# Nanobody designs against a Dam-replacing protein HTH domain

The target was the Dam-replacing protein HTH domain-containing protein from Eubacteriales: MSTLNRNTWIEDVFDCLIKIEGAIFSLDDVYQFETHLSKLHPNNRNVKAKIRQQLQFLRDDGKLEFVNDYGTYRKLF

The starting nanobody, numbered sequentially along its chain: QVQLVESGGGLVQAGGSLRLSCAASGRTDRIIIMGWFRQAPGKERDIVAAISVRDGSTYYADSVKGRFTISRDNAKNTVYLQMNSLKPEDTAVYYCNALSLRGDGDTTDSSWGQGTQVTVSS

The predicted pose of the binder on its target:
């Protein structure tokens, strides 16, 4: 049996977010992890789009909020 | 379902120290982040510190950076918050939080302890 969900996109994104300093961060801050995330998910052909999708899921799940409409977020986790 | 029990709160003089503990039980195999939040009277609950279960990376709110340290004992499923150089503004109920993956892995659930009071007198 493989380990429980330790390599899911949402866990990998959370680990990236926790490493960003401060409660407020930008989309570009998360994009700094693009190469790292690509290595973890080699079958994904558009890592930036997946990052944006995961951030939207986190916002909808109440773990992030938009500070503005221009890719600035606040950690609520 | 994850149950969290905080301990270690109390009354302390400004400049003093406290160590909070949070023991997790139940379905702990899905926990990805554990952390501490605090809520002062009349204020919203705010993040204080968090730690990644997988790699031990930590995050601290600016107001506590350099004074508080979060750590985790993997063998005991317990996180700690070492609180040094305490100030009256640190007075709050401190809540342990665990963030777990839901079954399909696209969303998360939060579990919360009942809270432990920290009071810092001048």
């Amino acid at each position: 049996m493989s380990t429980l969900n330790r390599n899911t996109w949402i866990e990998d994104v959370f680990d990236c977010l926790i490493k960003i300093e401060g409660a407020i961060f930008s989309l570009d801050d998360v994009y700094q992890f693009e190469t790292h995330l690509s290595k973890l998910h080699p079958n994904n052909r558009n890592v930036k789009a997946k990052i944006r999708q995961q951030l939207q899921f986190l916002r909808d799940d109440g773990k992030l909020e938009f500070v503005n409409d221009y890719g600035t977020y606040r950690k609520l986790f | 379902q994850v149950q969290l029990v905080e301990s270690g709160g109390g009354l302390v003089q400004a400049g003093g120290s406290l160590r909070l503990s949070c023991a997790a039980s139940g379905r702990t195999d899905r926990i990805i982040i554990m952390g501490w939040f605090r809520q002062a009277p009349g204020k919203e609950r705010d993040i204080v510190a968090a730690i990644s279960v997988r790699d031990g990376s930590t995050y601290y709110a600016d107001s506590v950076k350099g004074r508080f340290t979060i750590s985790r004992d993997n063998a005991k499923n317990t996180v700690y918050l070492q609180m040094n150089s305490l100030k009256p503004e640190d007075t709050a109920v401190y809540y342990c939080n665990a963030l777990s993956l839901r079954g399909d892995g696209d969303t998360t659930d939060s579990s919360w302890g009942q809270g432990t009071q920290v009071t810092v007198s001048s």

All structures and binding outcomes here are computer predictions, not measurements.

## The CDR2 and CDR3 loops

The first design changed S to A at position 52, in CDR2. Of the variant and the starting nanobody, the variant was predicted to be the better binder. S52 had hydrogen bonded to target D15, whereas alanine only grazed target D15 and I18. The bond was evidently dispensable, perhaps because burying a hydroxyl cost more than it returned. This design became the parent, the best so far and the base for further mutations.

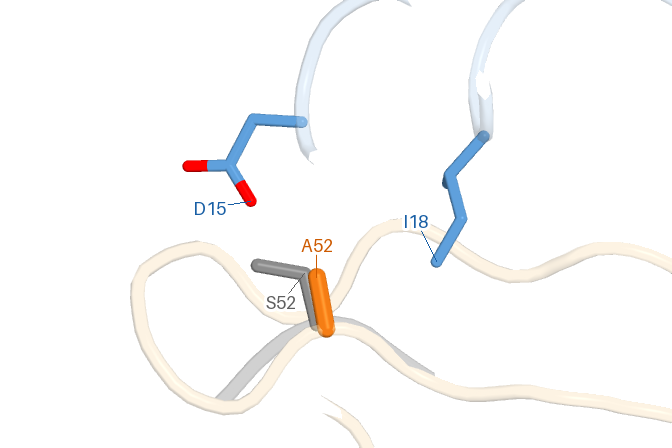
S to A at position 52 beside target D15 and I18, with the old side chain gray, the new one orange and target residues blue. These views use one predicted model apiece and draw its polar contacts as dashes; the text counts only contacts that most of the models share.

In CDR3, D to N at position 106 gave a variant expected to associate with the target about as readily as the parent. The aspartate had brushed target I10 and F57, and the neutral asparagine settled against F57. That closer contact brought no clear benefit, and D106 stayed.

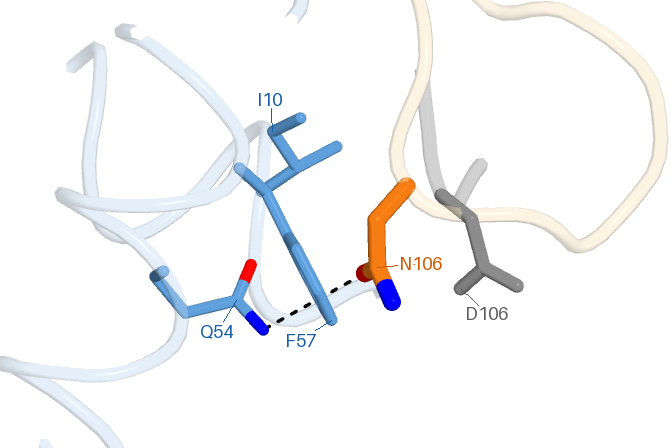
D to N at position 106, with target I10, Q54 and F57.

The next design combined A to S at position 52 with D to G at position 55. Together they sharply lowered predicted binding, and the complex could not be modelled reliably. In the parent, D55 formed a salt bridge with target K19, despite lying near the like charge of target D15. Since S52 simply restored the starting residue, which had supported a bound structure, the glycine was the likely cause. It removed the charge pair and may have loosened the loop. The parent was retained.

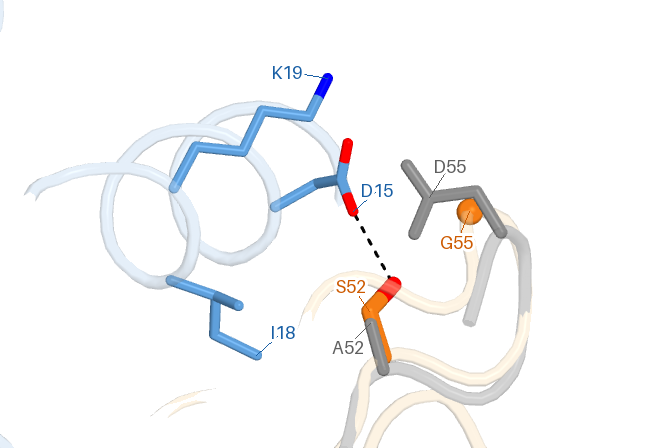
A to S at position 52 and D to G at position 55, with target D15, I18 and K19.

## Around target E11 and F14

In CDR1, I to E at position 32 pushed predicted binding steeply downward, leaving no trustworthy bound structure. I32 had rested against target E11 and F14. A glutamate there would bring negative charge to an acidic neighbor and take a hydrocarbon surface away from the aromatic ring. It was not kept.

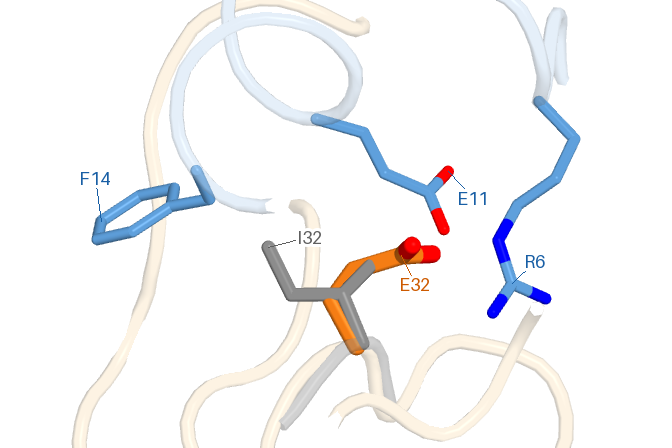
I to E at position 32, laid onto the parent's pose, with target R6, E11 and F14.

With I to V at position 32, predicted affinity also went far down, and the binder's placement was again uncertain. Valine keeps the branching and nonpolar character of isoleucine but is one carbon shorter. Charge alone therefore could not explain this position's sensitivity, and a close fit against target E11 and F14 seemed to matter. I32 stayed.

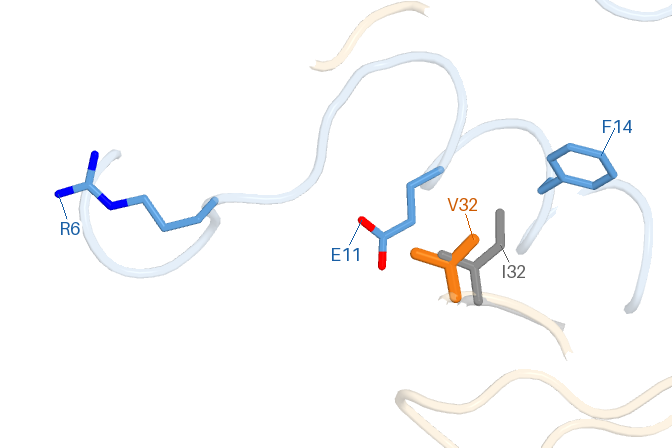
I to V at position 32, with target R6, E11 and F14.

One design paired R to G at position 54, in CDR2, with G to R at position 105, in CDR3. The parent was by far the better predicted binder, and the variant had no dependable docking arrangement. R54 had lain along target E11, hydrogen bonded to N7 and formed salt bridges with E11, D12 and D15. G105 had only skimmed target T8 and I10. Stripping the positive charge from that acidic patch was a plausible cause, though crowding by the new arginine could not be excluded. Neither mutation was kept.

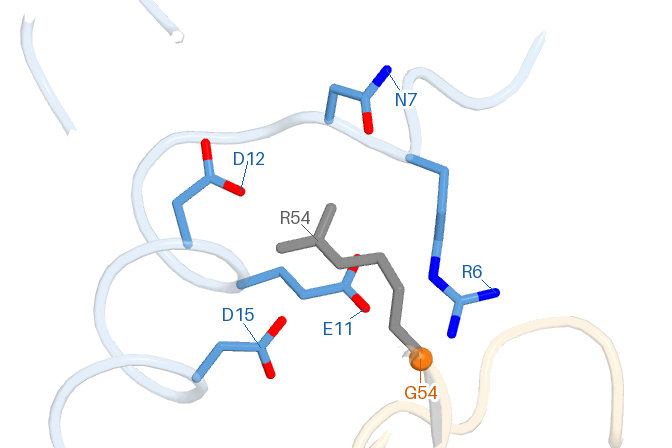
R to G at position 54, laid onto the parent's pose, with target R6, N7, E11, D12 and D15.

Next came I to V at position 33, in CDR1, with T to S at position 107, in CDR3. This variant was predicted to associate more readily than the parent. V33 kept the isoleucine's contacts with target F14 and I18 but no longer reached F77, and the binder's I32 drew away from target F14. S107, like the threonine, made only glancing contact with target I10 and D61. The contacts did not explain the gain, and neither mutation could be credited alone. Both passed into the new parent.

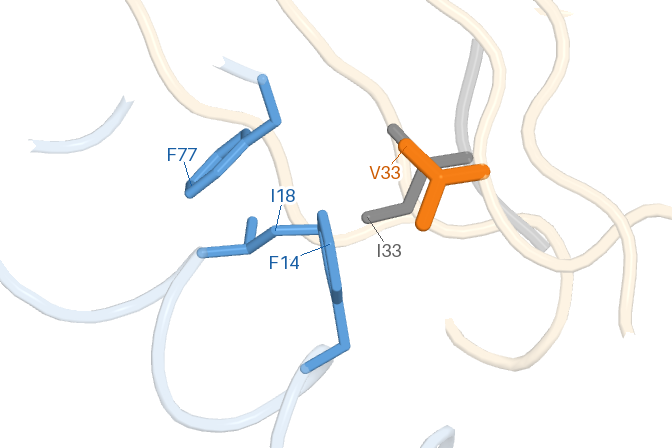
I to V at position 33, with target F14, I18 and F77.

On this background, I to L at position 32 greatly lowered predicted binding, and no convincing complex emerged. The parent's I32 still leaned on target E11. Leucine has the same size and similar hydrophobicity but branches farther from the backbone. Taken with glutamate and valine, it suggested that the exact shape of isoleucine mattered, either for the contact or for holding CDR1 in place. I32 was retained.

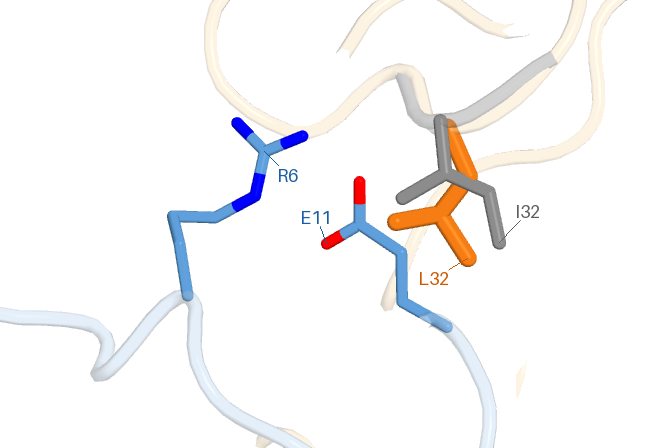
I to L at position 32, laid onto the parent's pose, with target R6 and E11.

Nearby, R to L at position 30 left predicted binding essentially where it was. The arginine had lain against target L4, while the leucine just brushed target R6, which also gained a contact from the binder's L101. Exchanging a charged side chain for a nonpolar one with so little effect suggested a peripheral position. The parent stood.

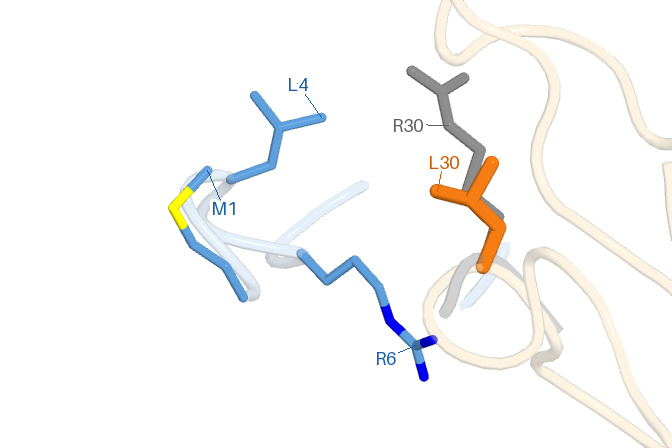
R to L at position 30, with target M1, L4 and R6.

For a design combining I to E at position 32 and V to D at position 33, predicted affinity dropped steeply, and the binding mode was unresolved. The parent used I32 against target E11 and V33 against target F14 and I18, so the mutations placed acids at largely nonpolar contacts on an already acidic helix. E32 had been very damaging alone in an earlier parent, leaving the share of D33 unknown. Both were discarded.

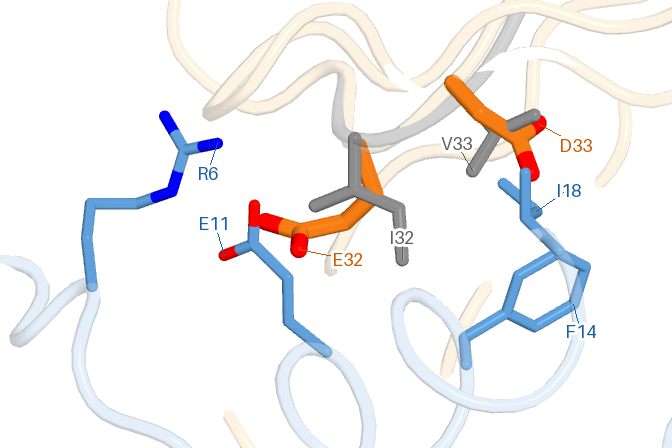
I to E at position 32 and V to D at position 33, laid onto the parent's pose, with target R6, E11, F14 and I18.

## Target K19 and the surface around D61

The following design changed D to S at position 55 and S to Q at position 107. Of the two molecules, the parent was much the better predicted binder, as the variant could not be placed with any certainty. Serine could not reproduce the salt bridge from D55 to target K19, while S107 had had little contact with target I10 and D61 to lose. The resemblance to the glycine result pointed toward position 55, although the glutamine was never tested alone. The parent was unchanged.

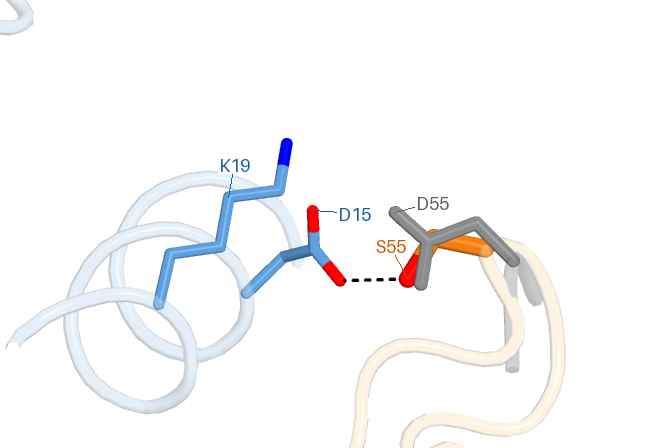
D to S at position 55, with target D15 and K19.

With S to R at position 107 alone, the variant was expected to associate more readily than the parent. Where serine had hardly reached the target, arginine lay against F57 and D61 and formed a salt bridge with D61. The binder's D106 also gained contact and a hydrogen bond with target Q54. A long, positive side chain appeared well suited to an aromatic ring beside an acid. This design became the parent.

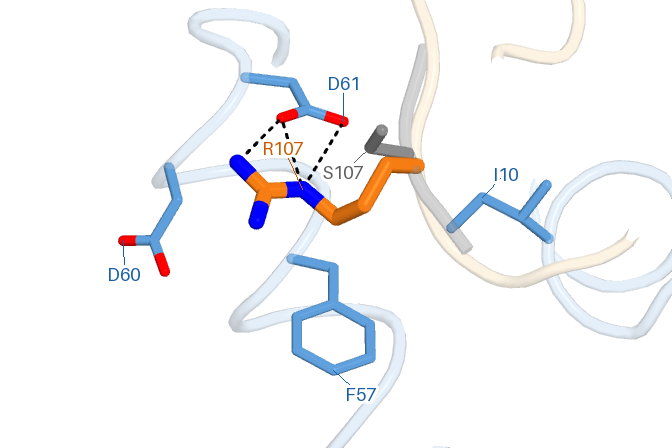
S to R at position 107, with target I10, F57, D60 and D61.

Also in CDR3, L to I at position 99 raised predicted binding. Both side chains sat against target F14 and K63, and the binder's Y59 lost a contact with target F77. No new interaction accounted for the improvement, though branching nearer the backbone may have fitted better or steadied the loop. I99 was carried forward.

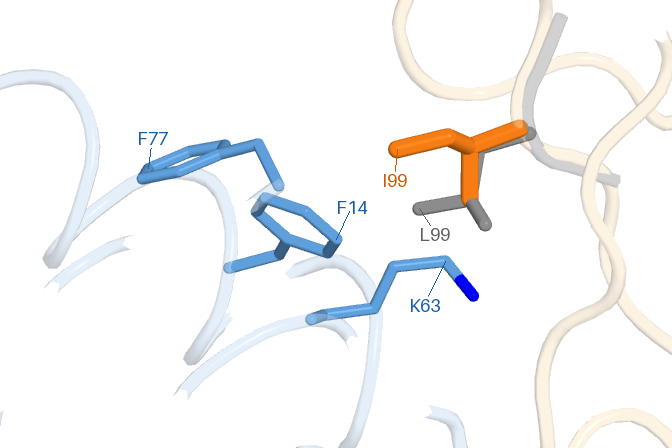
L to I at position 99, with target F14, K63 and F77.

## The CDR2 flank and the ends of CDR3

In CDR2, S to A at position 57 moved predicted binding in neither direction. Alanine rested against target K19 just as serine had, so the hydroxyl appeared to add little. The parent kept S57.

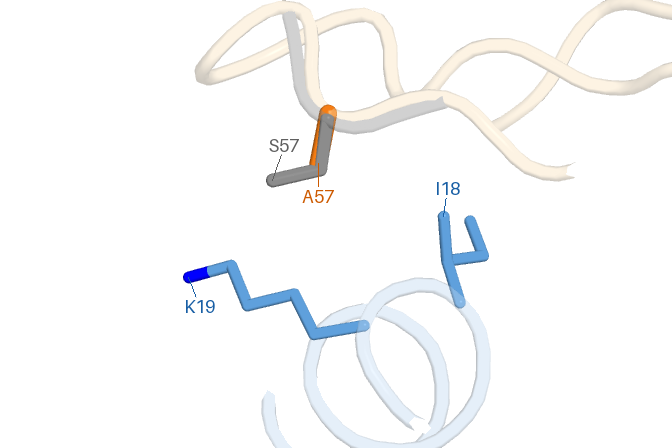
S to A at position 57, with target I18 and K19.

With Y to K at position 59, predicted affinity went down. The tyrosine had lain against target K75. Lysine kept that contact, reached target F77 and hydrogen bonded to its backbone. Elsewhere, the binder's I32 regained target F14 and its T108 bonded to target K63. These additions did not compensate, possibly because an aromatic ring had given way to a flexible, positive chain beside another lysine. Y59 stayed.

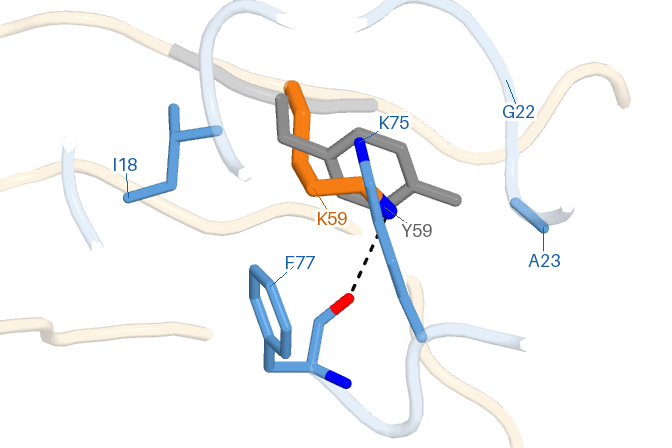
Y to K at position 59, with target I18, G22, A23, K75 and F77.

After T to L at position 108, in CDR3, neither variant nor parent was clearly the better predicted binder. The threonine touched target I10 and hydrogen bonded to D61 through both side chain and backbone. Leucine kept the backbone bond and spread across target I10, F14 and D61. The added nonpolar contact may have offset the lost hydroxyl bond. T108 was retained.

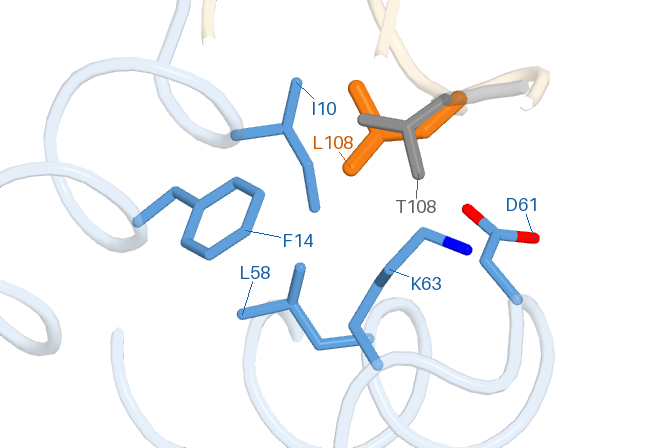
T to L at position 108, with target I10, F14, L58, D61 and K63.

The variant with I to P at position 99 was predicted to associate far less readily than the parent. Proline still met target F14 and K63, and the binder's I32, F37 and L101 gained contacts with target F14, L76 and E11, respectively. However, the binder's R54 lost its salt bridge to target E11. Proline restricts the backbone and lacks an amide hydrogen, so it may have distorted the base of CDR3 and shifted the interface. It was not kept.

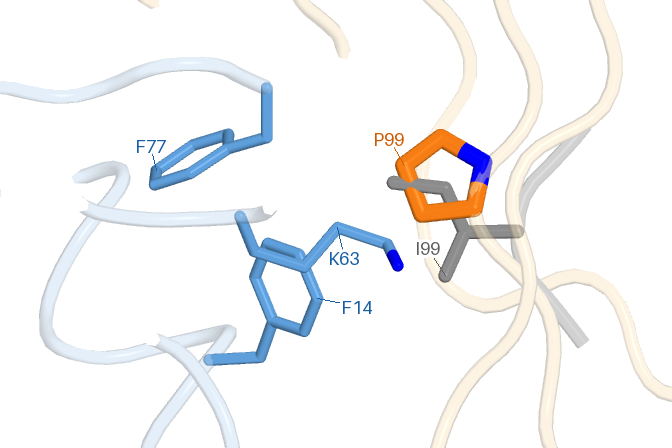
I to P at position 99, with target F14, K63 and F77.

Back in CDR2, S to W at position 57 lowered predicted binding by a wide margin. Tryptophan still lay against target K19, while the binder's L101 gained contact with target E11 and its T108 bonded to target K63. Those contacts did not explain the loss. Since serine and alanine had been interchangeable, the likeliest reading was that the site had little room for bulk. S57 remained.

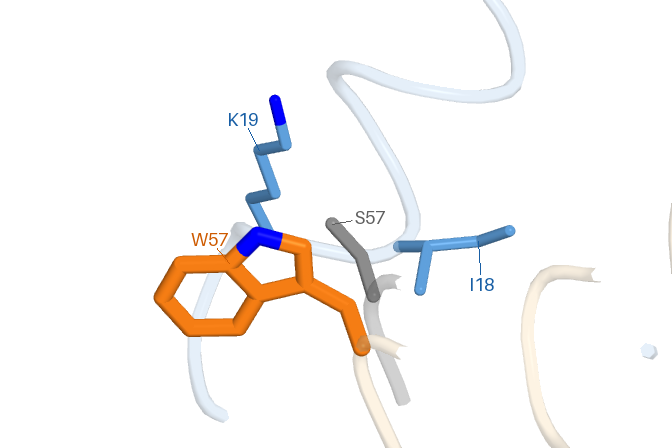
S to W at position 57, with target I18 and K19.

The mutation Y to I at position 59 pushed predicted binding downward. Isoleucine kept the contact with target K75, and the binder's T108 bonded to target K63, but its V33 lost target I18 and its S57 lost target K19. With both lysine and isoleucine falling short, the broad tyrosine ring seemed to help seat this side of the binder. The parent was retained.

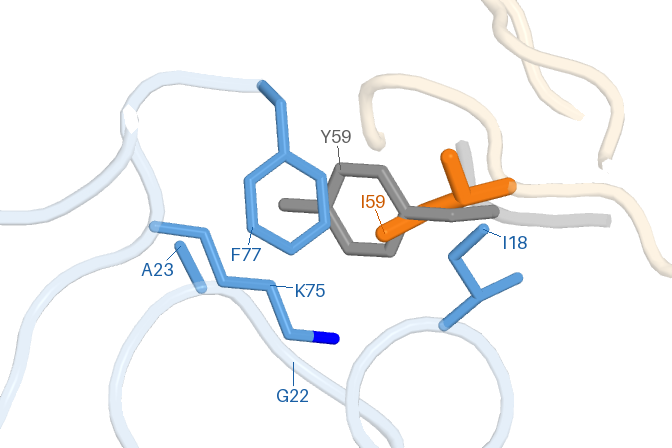
Y to I at position 59, with target I18, G22, A23, K75 and F77.

## The complex as a whole

The best design carried I to V at position 33, S to A at position 52, L to I at position 99 and T to R at position 107, the last by way of serine. It was predicted to bind far better than the starting nanobody, with a confidently modelled interface.

Its sequence was: QVQLVESGGGLVQAGGSLRLSCAASGRTDRIIVMGWFRQAPGKERDIVAAIAVRDGSTYYADSVKGRFTISRDNAKNTVYLQMNSLKPEDTAVYYCNAISLRGDGDRTDSSWGQGTQVTVSS

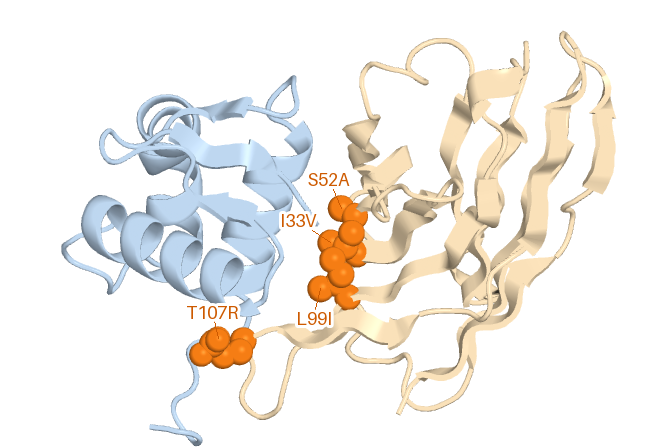
The final complex, with the target pale blue, the binder pale orange and side chains that differ from the start shown as orange spheres.

## What the target asks of a binder

The predictions favored a closely fitted nonpolar center. The binder's I32 met target E11, V33 covered target F14 and I18, and I99 met target F14 and K63. Position 32 accepted none of the replacements tried, and position 99 preferred isoleucine to leucine. Framework residues F37 and I47 rested against target F77 but were never varied.

Around that center, the predictions favored complementary charges: R54 against target E11, D12 and D15, D55 against target K19, and R107 against target D61 and F57. The evidence for R54 and D55 came from double mutations and was less direct. Framework K65 also paired with target E21, though its importance was untested. Small side chains suited positions 52 and 57, and tyrosine suited position 59, beside target K75. Positions 30, 106 and 108 each tolerated a substitution without predicted gain.

The changes to avoid, on these predictions, were replacing I32, removing the charge at 54 or 55, and introducing proline at 99, bulk at 57, or lysine or isoleucine at 59. Additional contacts alone were a poor guide, since several designs gained them while losing predicted affinity.